# Side-chain edits in a minibinder against the UvrC GIY-YIG domain

The target surface covered by this binder ran from a helical patch, where arginines lay beside a valine and a phenylalanine, to a strand bearing an aspartate among nonpolar residues. It belonged to the GIY-YIG domain of UvrABC system protein C, a DNA repair protein from Chlorobaculum tepidum. All structures and binding outcomes described here were computed, not measured.

Target sequence: TSPGVYRFSNAAGTVIYVGKARNLRNRVRSYFNSQGRQPGKTAVMVSHIADLNVIITSSEVEALILENNLIKELKPRYNV

Starting design, an 86-residue minibinder: SRERIRRLIRAYREFVEELEGILADEGSLIDSAEFARLAHMYLSAQGQEEEIEPSEMTEEDRAELRSVAERAQDYFFDFIDLKISQ

Predicted structure:
């Protein structure tokens, strides 16, 4: 129910995706829902997930700013 | 084959049993090795399920697989919730 930013890391500890959500719980869970198959690139990303970390923010605006900064800094493989 | 289907049902049951233990101890921190192992177990079982055509299953096996797979998903979602809360 909290807004924030989530990060997926691979087995080597490299951050492979950064995203933001209005509801972190629902957004993260959606990546693992087998009933709606993920598109091909997203399915490959999910198969590499070995860790999950979140940063709760006080607002969606803060989540957007943090997400943008982390994407610029880390340039994760599965972000555009 | 029927043997492959029974093996998959067993894999889901083992996953559920392991998560029951972890979820019962809500105070334990979930480290990255544990998260990776359990997430991989779940995704592997899903991949195996996709390889089975519905015509390969009896109605009884299909119902049993659906039941245990739904339970596995519910427990895995609780596991995700626990990881997020930490």
């Amino acid at each position: 129910t909290s807004p924030g930013v989530y990060r997926f890391s691979n087995a080597a500890g490299t951050v492979i995706y950064v995203g933001k959500a209005r509801n972190l719980r629902n957004r993260v869970r959606s990546y693992f829902n087998s009933q709606g198959r993920q598109p091909g690139k997203t399915a490959v990303m999910v198969s590499h997930i070995a860790d999950l970390n979140v940063i709760i923010t006080s607002s969606e605006v803060e989540a957007l700013i943090l997400e943008n900064n982390l994407i610029k800094e880390l340039k994760p493989r599965y972000n555009v | 084959s029927r043997e492959r289907i029974r093996r998959l049902i067993r894999a889901y049951r083992e996953f559920v049993e392991e998560l029951e233990g972890i979820l019962a101890d809500e105070g334990s921190l979930i480290d990255s090795a544990e998260f990776a192992r359990l997430a991989h177990m779940y995704l592997s079982a899903q991949g195996q399920e996709e390889e089975i055509e519905p015509s390969e299953m009896t109605e009884e096996d299909r119902a049993e697989l659906r039941s245990v797979a739904e339970r596995a998903q519910d427990y895995f979602f609780d596991f995700i919730d626990l990881k997020i809360s930490q």

In the starting model, the binder's second helix lay against target Ala50, Asp51 and Leu52 on the strand and reached across to target Phe32. Its third helix ran along target Arg25, Val28, Arg29, Phe32 and Asn33, and also met the strand.

1. For the edit of binder leucine 38 to glutamate, the predicted binding verdict was unfavorable. Leu38, in the second helix, had no lasting contact with the target, and the variant could not be placed reliably. Contacts did not explain the loss, though a charge replacing a nonpolar side chain may have disturbed the binder's own packing.

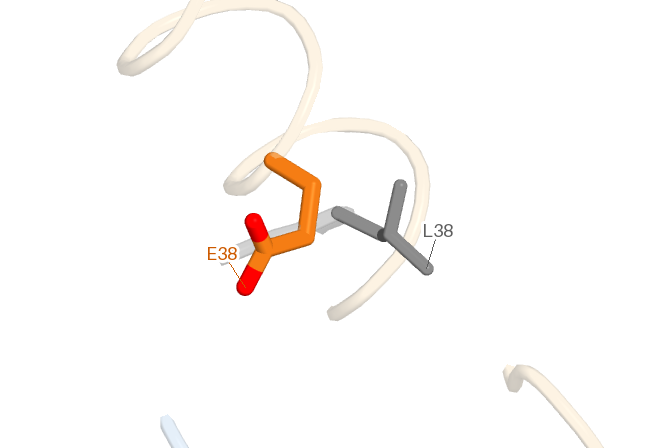
Binder leucine 38 (gray) to glutamate (orange), overlaid on the earlier pose, with no target residue (otherwise blue) near enough to draw. Here and below, any dashes link polar atoms that lie close in one sampled model; some don't hold up in repeat predictions, and the text doesn't count them.

2. With binder lysine 83 changed to isoleucine, predicted binding was reduced. Lys83, in the third helix, had formed a salt bridge with target Asp51 and rested against Leu52. Isoleucine has no charge to pair with an aspartate, and the variant's position on the target was uncertain.

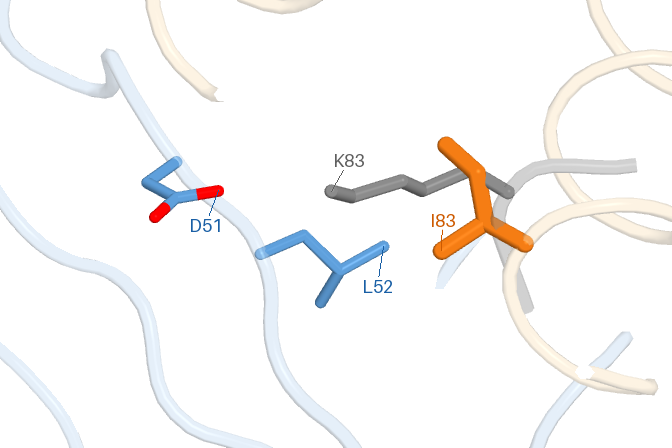
Binder lysine 83 to isoleucine, with target Asp51 and Leu52.

3. The variant taking binder lysine 83 to phenylalanine was one to drop, as it was predicted to bind worse. It too lacked a dependable pose. A large aromatic ring apparently could not make up for the charge pairing with target Asp51.

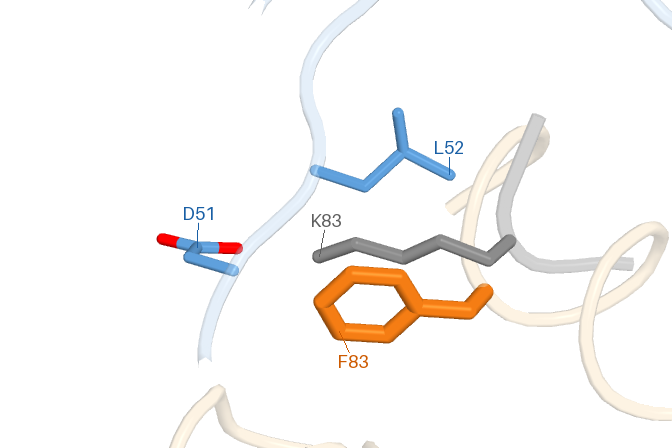
Binder lysine 83 to phenylalanine, with target Asp51 and Leu52.

4. With its aspartate 81 changed to tyrosine, the binder was predicted to grip the target less well. Asp81, in the third helix, had made a salt bridge with target Arg25. No clear arrangement emerged for the variant, but removing a negative charge beside the target's arginines was a plausible cost.

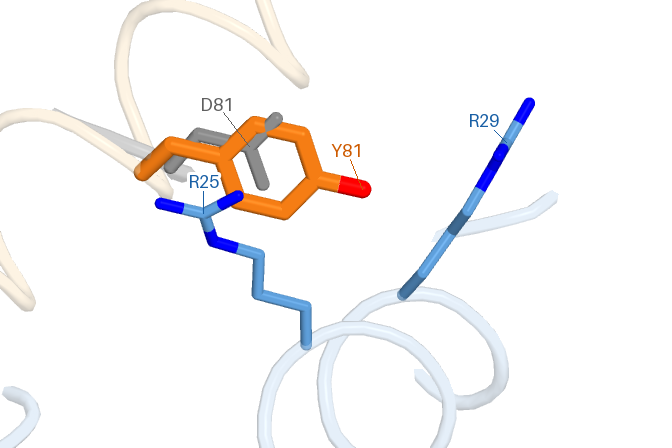
Binder aspartate 81 to tyrosine, with target Arg25 and Arg29.

5. Changing binder serine 32 to glutamine seemed to help predicted binding greatly, and the variant became the best design so far. Both side chains lay against target Asp51 from the second helix, so no new partner accounted for the gain. The longer glutamine may have covered the strand more fully.

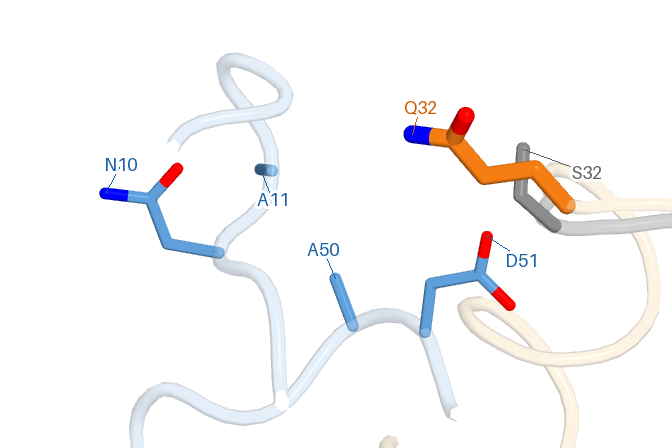
Binder serine 32 to glutamine, with target Asn10, Ala11, Ala50 and Asp51.

6. When binder phenylalanine 77 to asparagine was modeled, the complex was stabilized, and the edit was carried forward with Gln32. Phe77, in the third helix, had leaned on target Arg29 and Asn33. Asparagine kept the Arg29 contact and hydrogen-bonded to Asn33, suggesting that a small amide suited this polar spot. Binder Tyr42 also gained a hydrogen bond to target Asn33, binder Gln73 met the same residue, and binder His40 reached target Ser47.

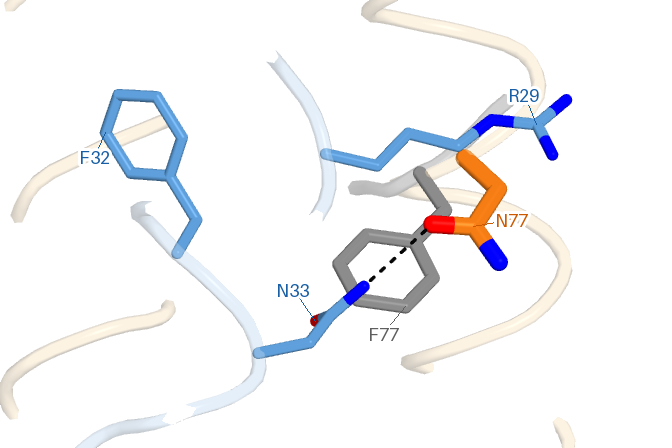
Binder phenylalanine 77 to asparagine, with target Arg29, Phe32 and Asn33.

7. For binder phenylalanine 35 to tyrosine, the computed verdict was strongly unfavorable. Phe35, in the second helix, had covered target Ala50, Asp51 and Leu52, whereas the variant had no trustworthy placement. Tyrosine adds only a hydroxyl, which may have found neither room nor a hydrogen-bond partner against the strand.

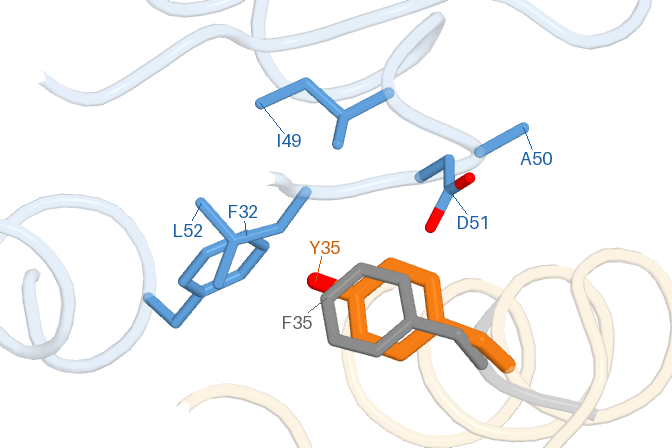
Binder phenylalanine 35 to tyrosine, with target Phe32 and Ile49 through Leu52.

8. With binder asparagine 77 changed to histidine, binding was expected to weaken. Histidine still touched target Arg29 but lost the hydrogen bond to Asn33, as did binder Tyr42. Contacts from binder His40 to target Ser47 and from binder Glu50 to target Gln35 also disappeared. The ring, although polar, probably could not reproduce the amide's geometry.

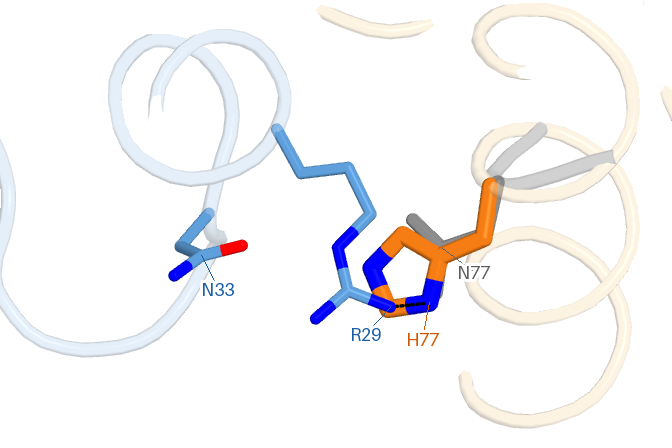
Binder asparagine 77 to histidine, with target Arg29 and Asn33.

9. The variant taking binder glutamate 49 to arginine was a keeper, predicted to bind better, and Arg49 joined Gln32 and Asn77 in the best design so far. Neither side chain at this second-helix position touched the target consistently, although binder Tyr42 gained a contact with target Phe32. The charge reversal presumably acted indirectly, in a way the contacts did not reveal.

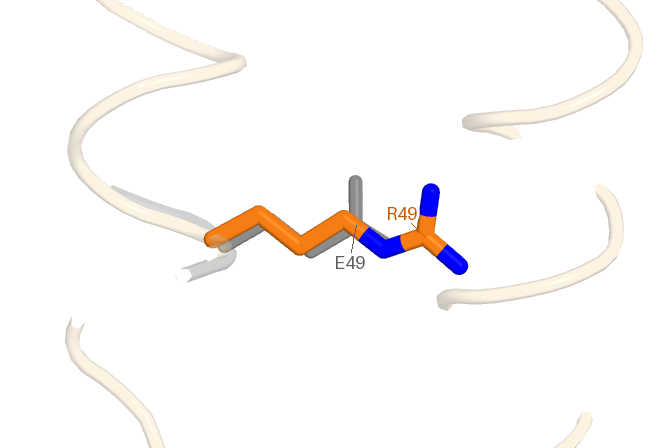
Binder glutamate 49 to arginine, with no target residue near enough to draw.

10. With its phenylalanine 35 changed to valine, the binder had a far weaker predicted grip. Valine retained target Ala50 but lost Asp51 and Leu52, and binder Glu50 lost its contact with target Gln35. The side chain was still nonpolar, but seemed too short to span the strand.

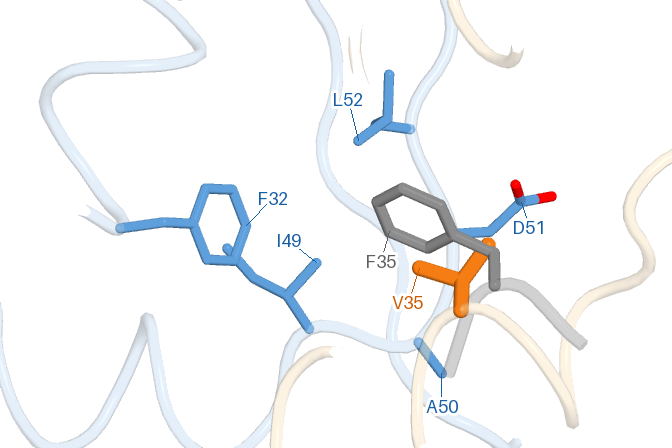
Binder phenylalanine 35 to valine, with target Phe32 and Ile49 through Leu52.

11. Changing binder isoleucine 80 to methionine seemed to hurt predicted binding. Ile80, in the third helix, had nestled among target Val28, Arg29 and Phe32, while methionine touched only Phe32. A salt bridge gained between binder Asp81 and target Arg25 did not offset the change. Branched isoleucine likely filled this space better than a slender, flexible chain.

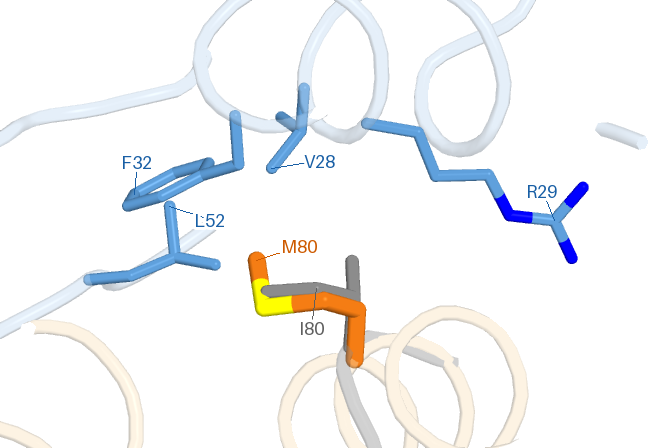
Binder isoleucine 80 to methionine, with target Val28, Arg29, Phe32 and Leu52.

12. When binder leucine 43 to phenylalanine was modeled, the complex was greatly destabilized. Both side chains met target Phe32 and Val46 from the second helix, but Phe32 gained binder Ala39 as a neighbor and lost binder Ile80. The bulkier ring may have shifted how the two helices sat around that residue.

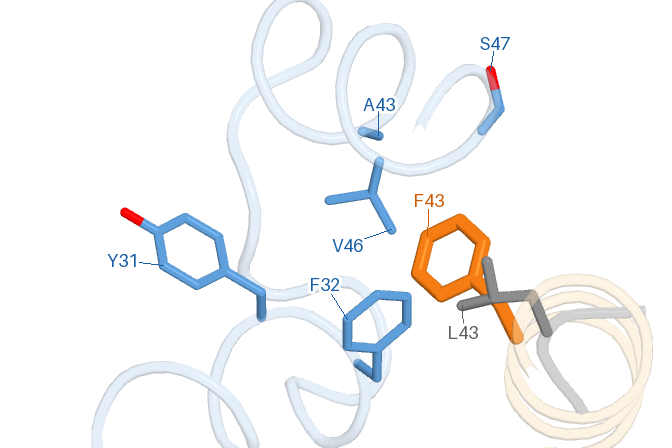
Binder leucine 43 to phenylalanine, with target Tyr31, Phe32, Ala43, Val46 and Ser47.

13. For binder glutamine 32 to methionine, the predicted verdict was about neutral, so glutamine stayed. Both lay against target Ala50 and Asp51. Since methionine has a similar length but no amide, glutamine's advantage over serine probably came from reach more than polarity.

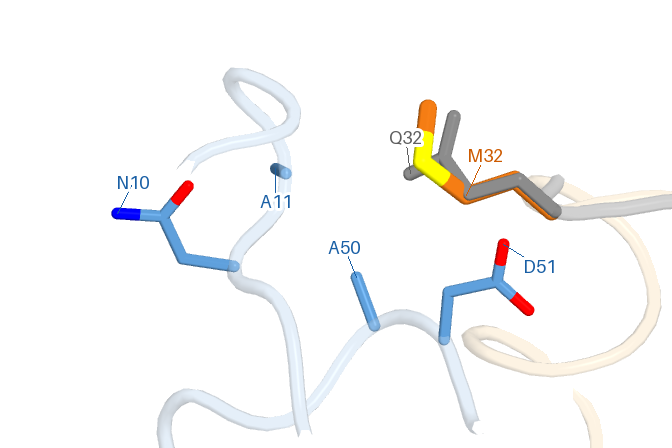
Binder glutamine 32 to methionine, with target Asn10, Ala11, Ala50 and Asp51.

14. With binder phenylalanine 35 changed to serine, computed binding was sharply reduced. The variant gave no reliable pose, and a small polar group was unlikely to replace the ring across target Ala50, Asp51 and Leu52. Together with tyrosine and valine, this suggested a site needing both the size and the nonpolar tip of phenylalanine.

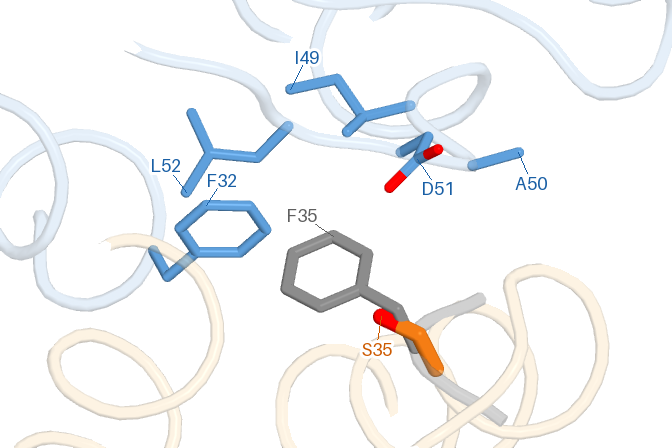
Binder phenylalanine 35 to serine, overlaid on the earlier pose, with target Phe32 and Ile49 through Leu52.

15. The variant taking binder asparagine 77 to glutamine was dropped, with far worse predicted binding. Glutamine stayed against target Arg29 but made no hydrogen bond to Asn33, and binder Tyr42 parted from target Phe32. One extra methylene probably carried the same amide out of position.

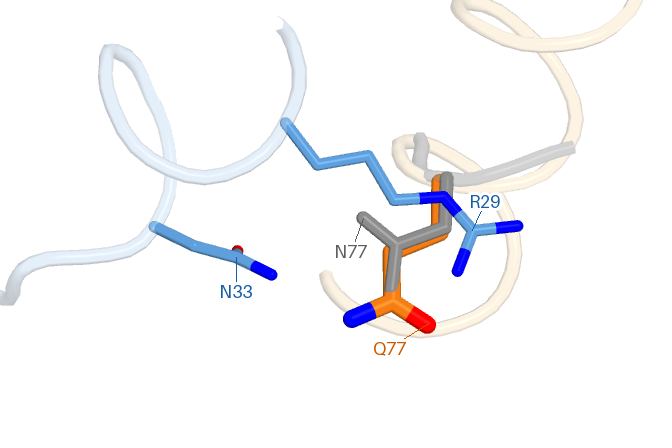
Binder asparagine 77 to glutamine, with target Arg29 and Asn33.

16. With its lysine 83 changed to arginine, the binder was predicted to hold the target less well. Arginine preserved the salt bridge to target Asp51 and the contact with Leu52, and even added a hydrogen bond to the Leu52 backbone. These contacts left the loss unexplained, a reminder that an extra bond need not improve a design.

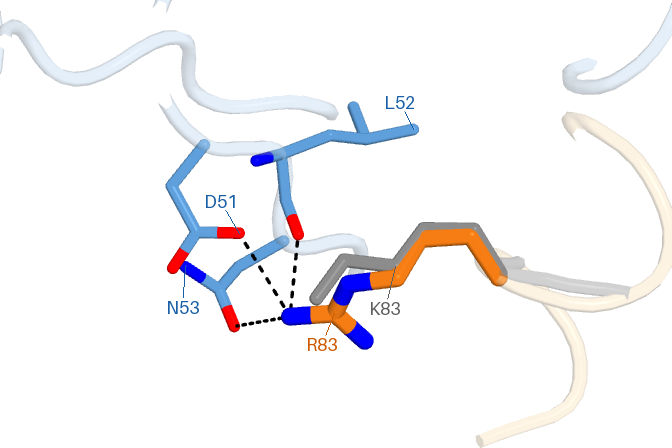
Binder lysine 83 to arginine, with target Asp51, Leu52 and Asn53.

The best design overall carried serine 32 to glutamine, glutamate 49 to arginine and phenylalanine 77 to asparagine. It was predicted to bind far better than the start, and its interface was modeled with confidence.

Final design: SRERIRRLIRAYREFVEELEGILADEGSLIDQAEFARLAHMYLSAQGQREEIEPSEMTEEDRAELRSVAERAQDYFNDFIDLKISQ

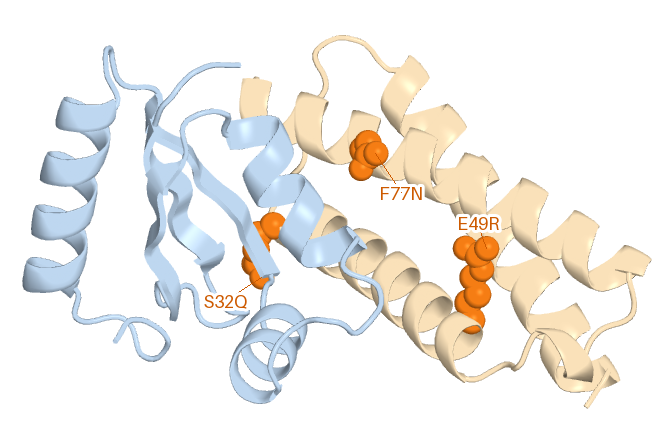
The whole final complex, with the target pale blue, the binder pale orange and the side chains that differ from the start as orange spheres.

Along the target's strand, the predictions favored phenylalanine at binder position 35, a long side chain such as glutamine or methionine at 32, and lysine at 83 to pair with target Asp51. Around target Phe32, they favored branched nonpolar residues, leucine at binder position 43 and isoleucine at 80. They also preferred asparagine at binder position 77, hydrogen-bonded to target Asn33, and aspartate at 81, which lay against target Arg25 and paired with Arg29 in the final model. Away from direct contact, arginine did better than glutamate at binder position 49.

The edits the predictions most strongly disfavored were tyrosine or a small residue at binder position 35, phenylalanine at 43 and glutamine at 77. They also weighed against glutamate at 38, a ring at 77, methionine at 80, tyrosine at 81, and isoleucine, phenylalanine or even arginine at 83.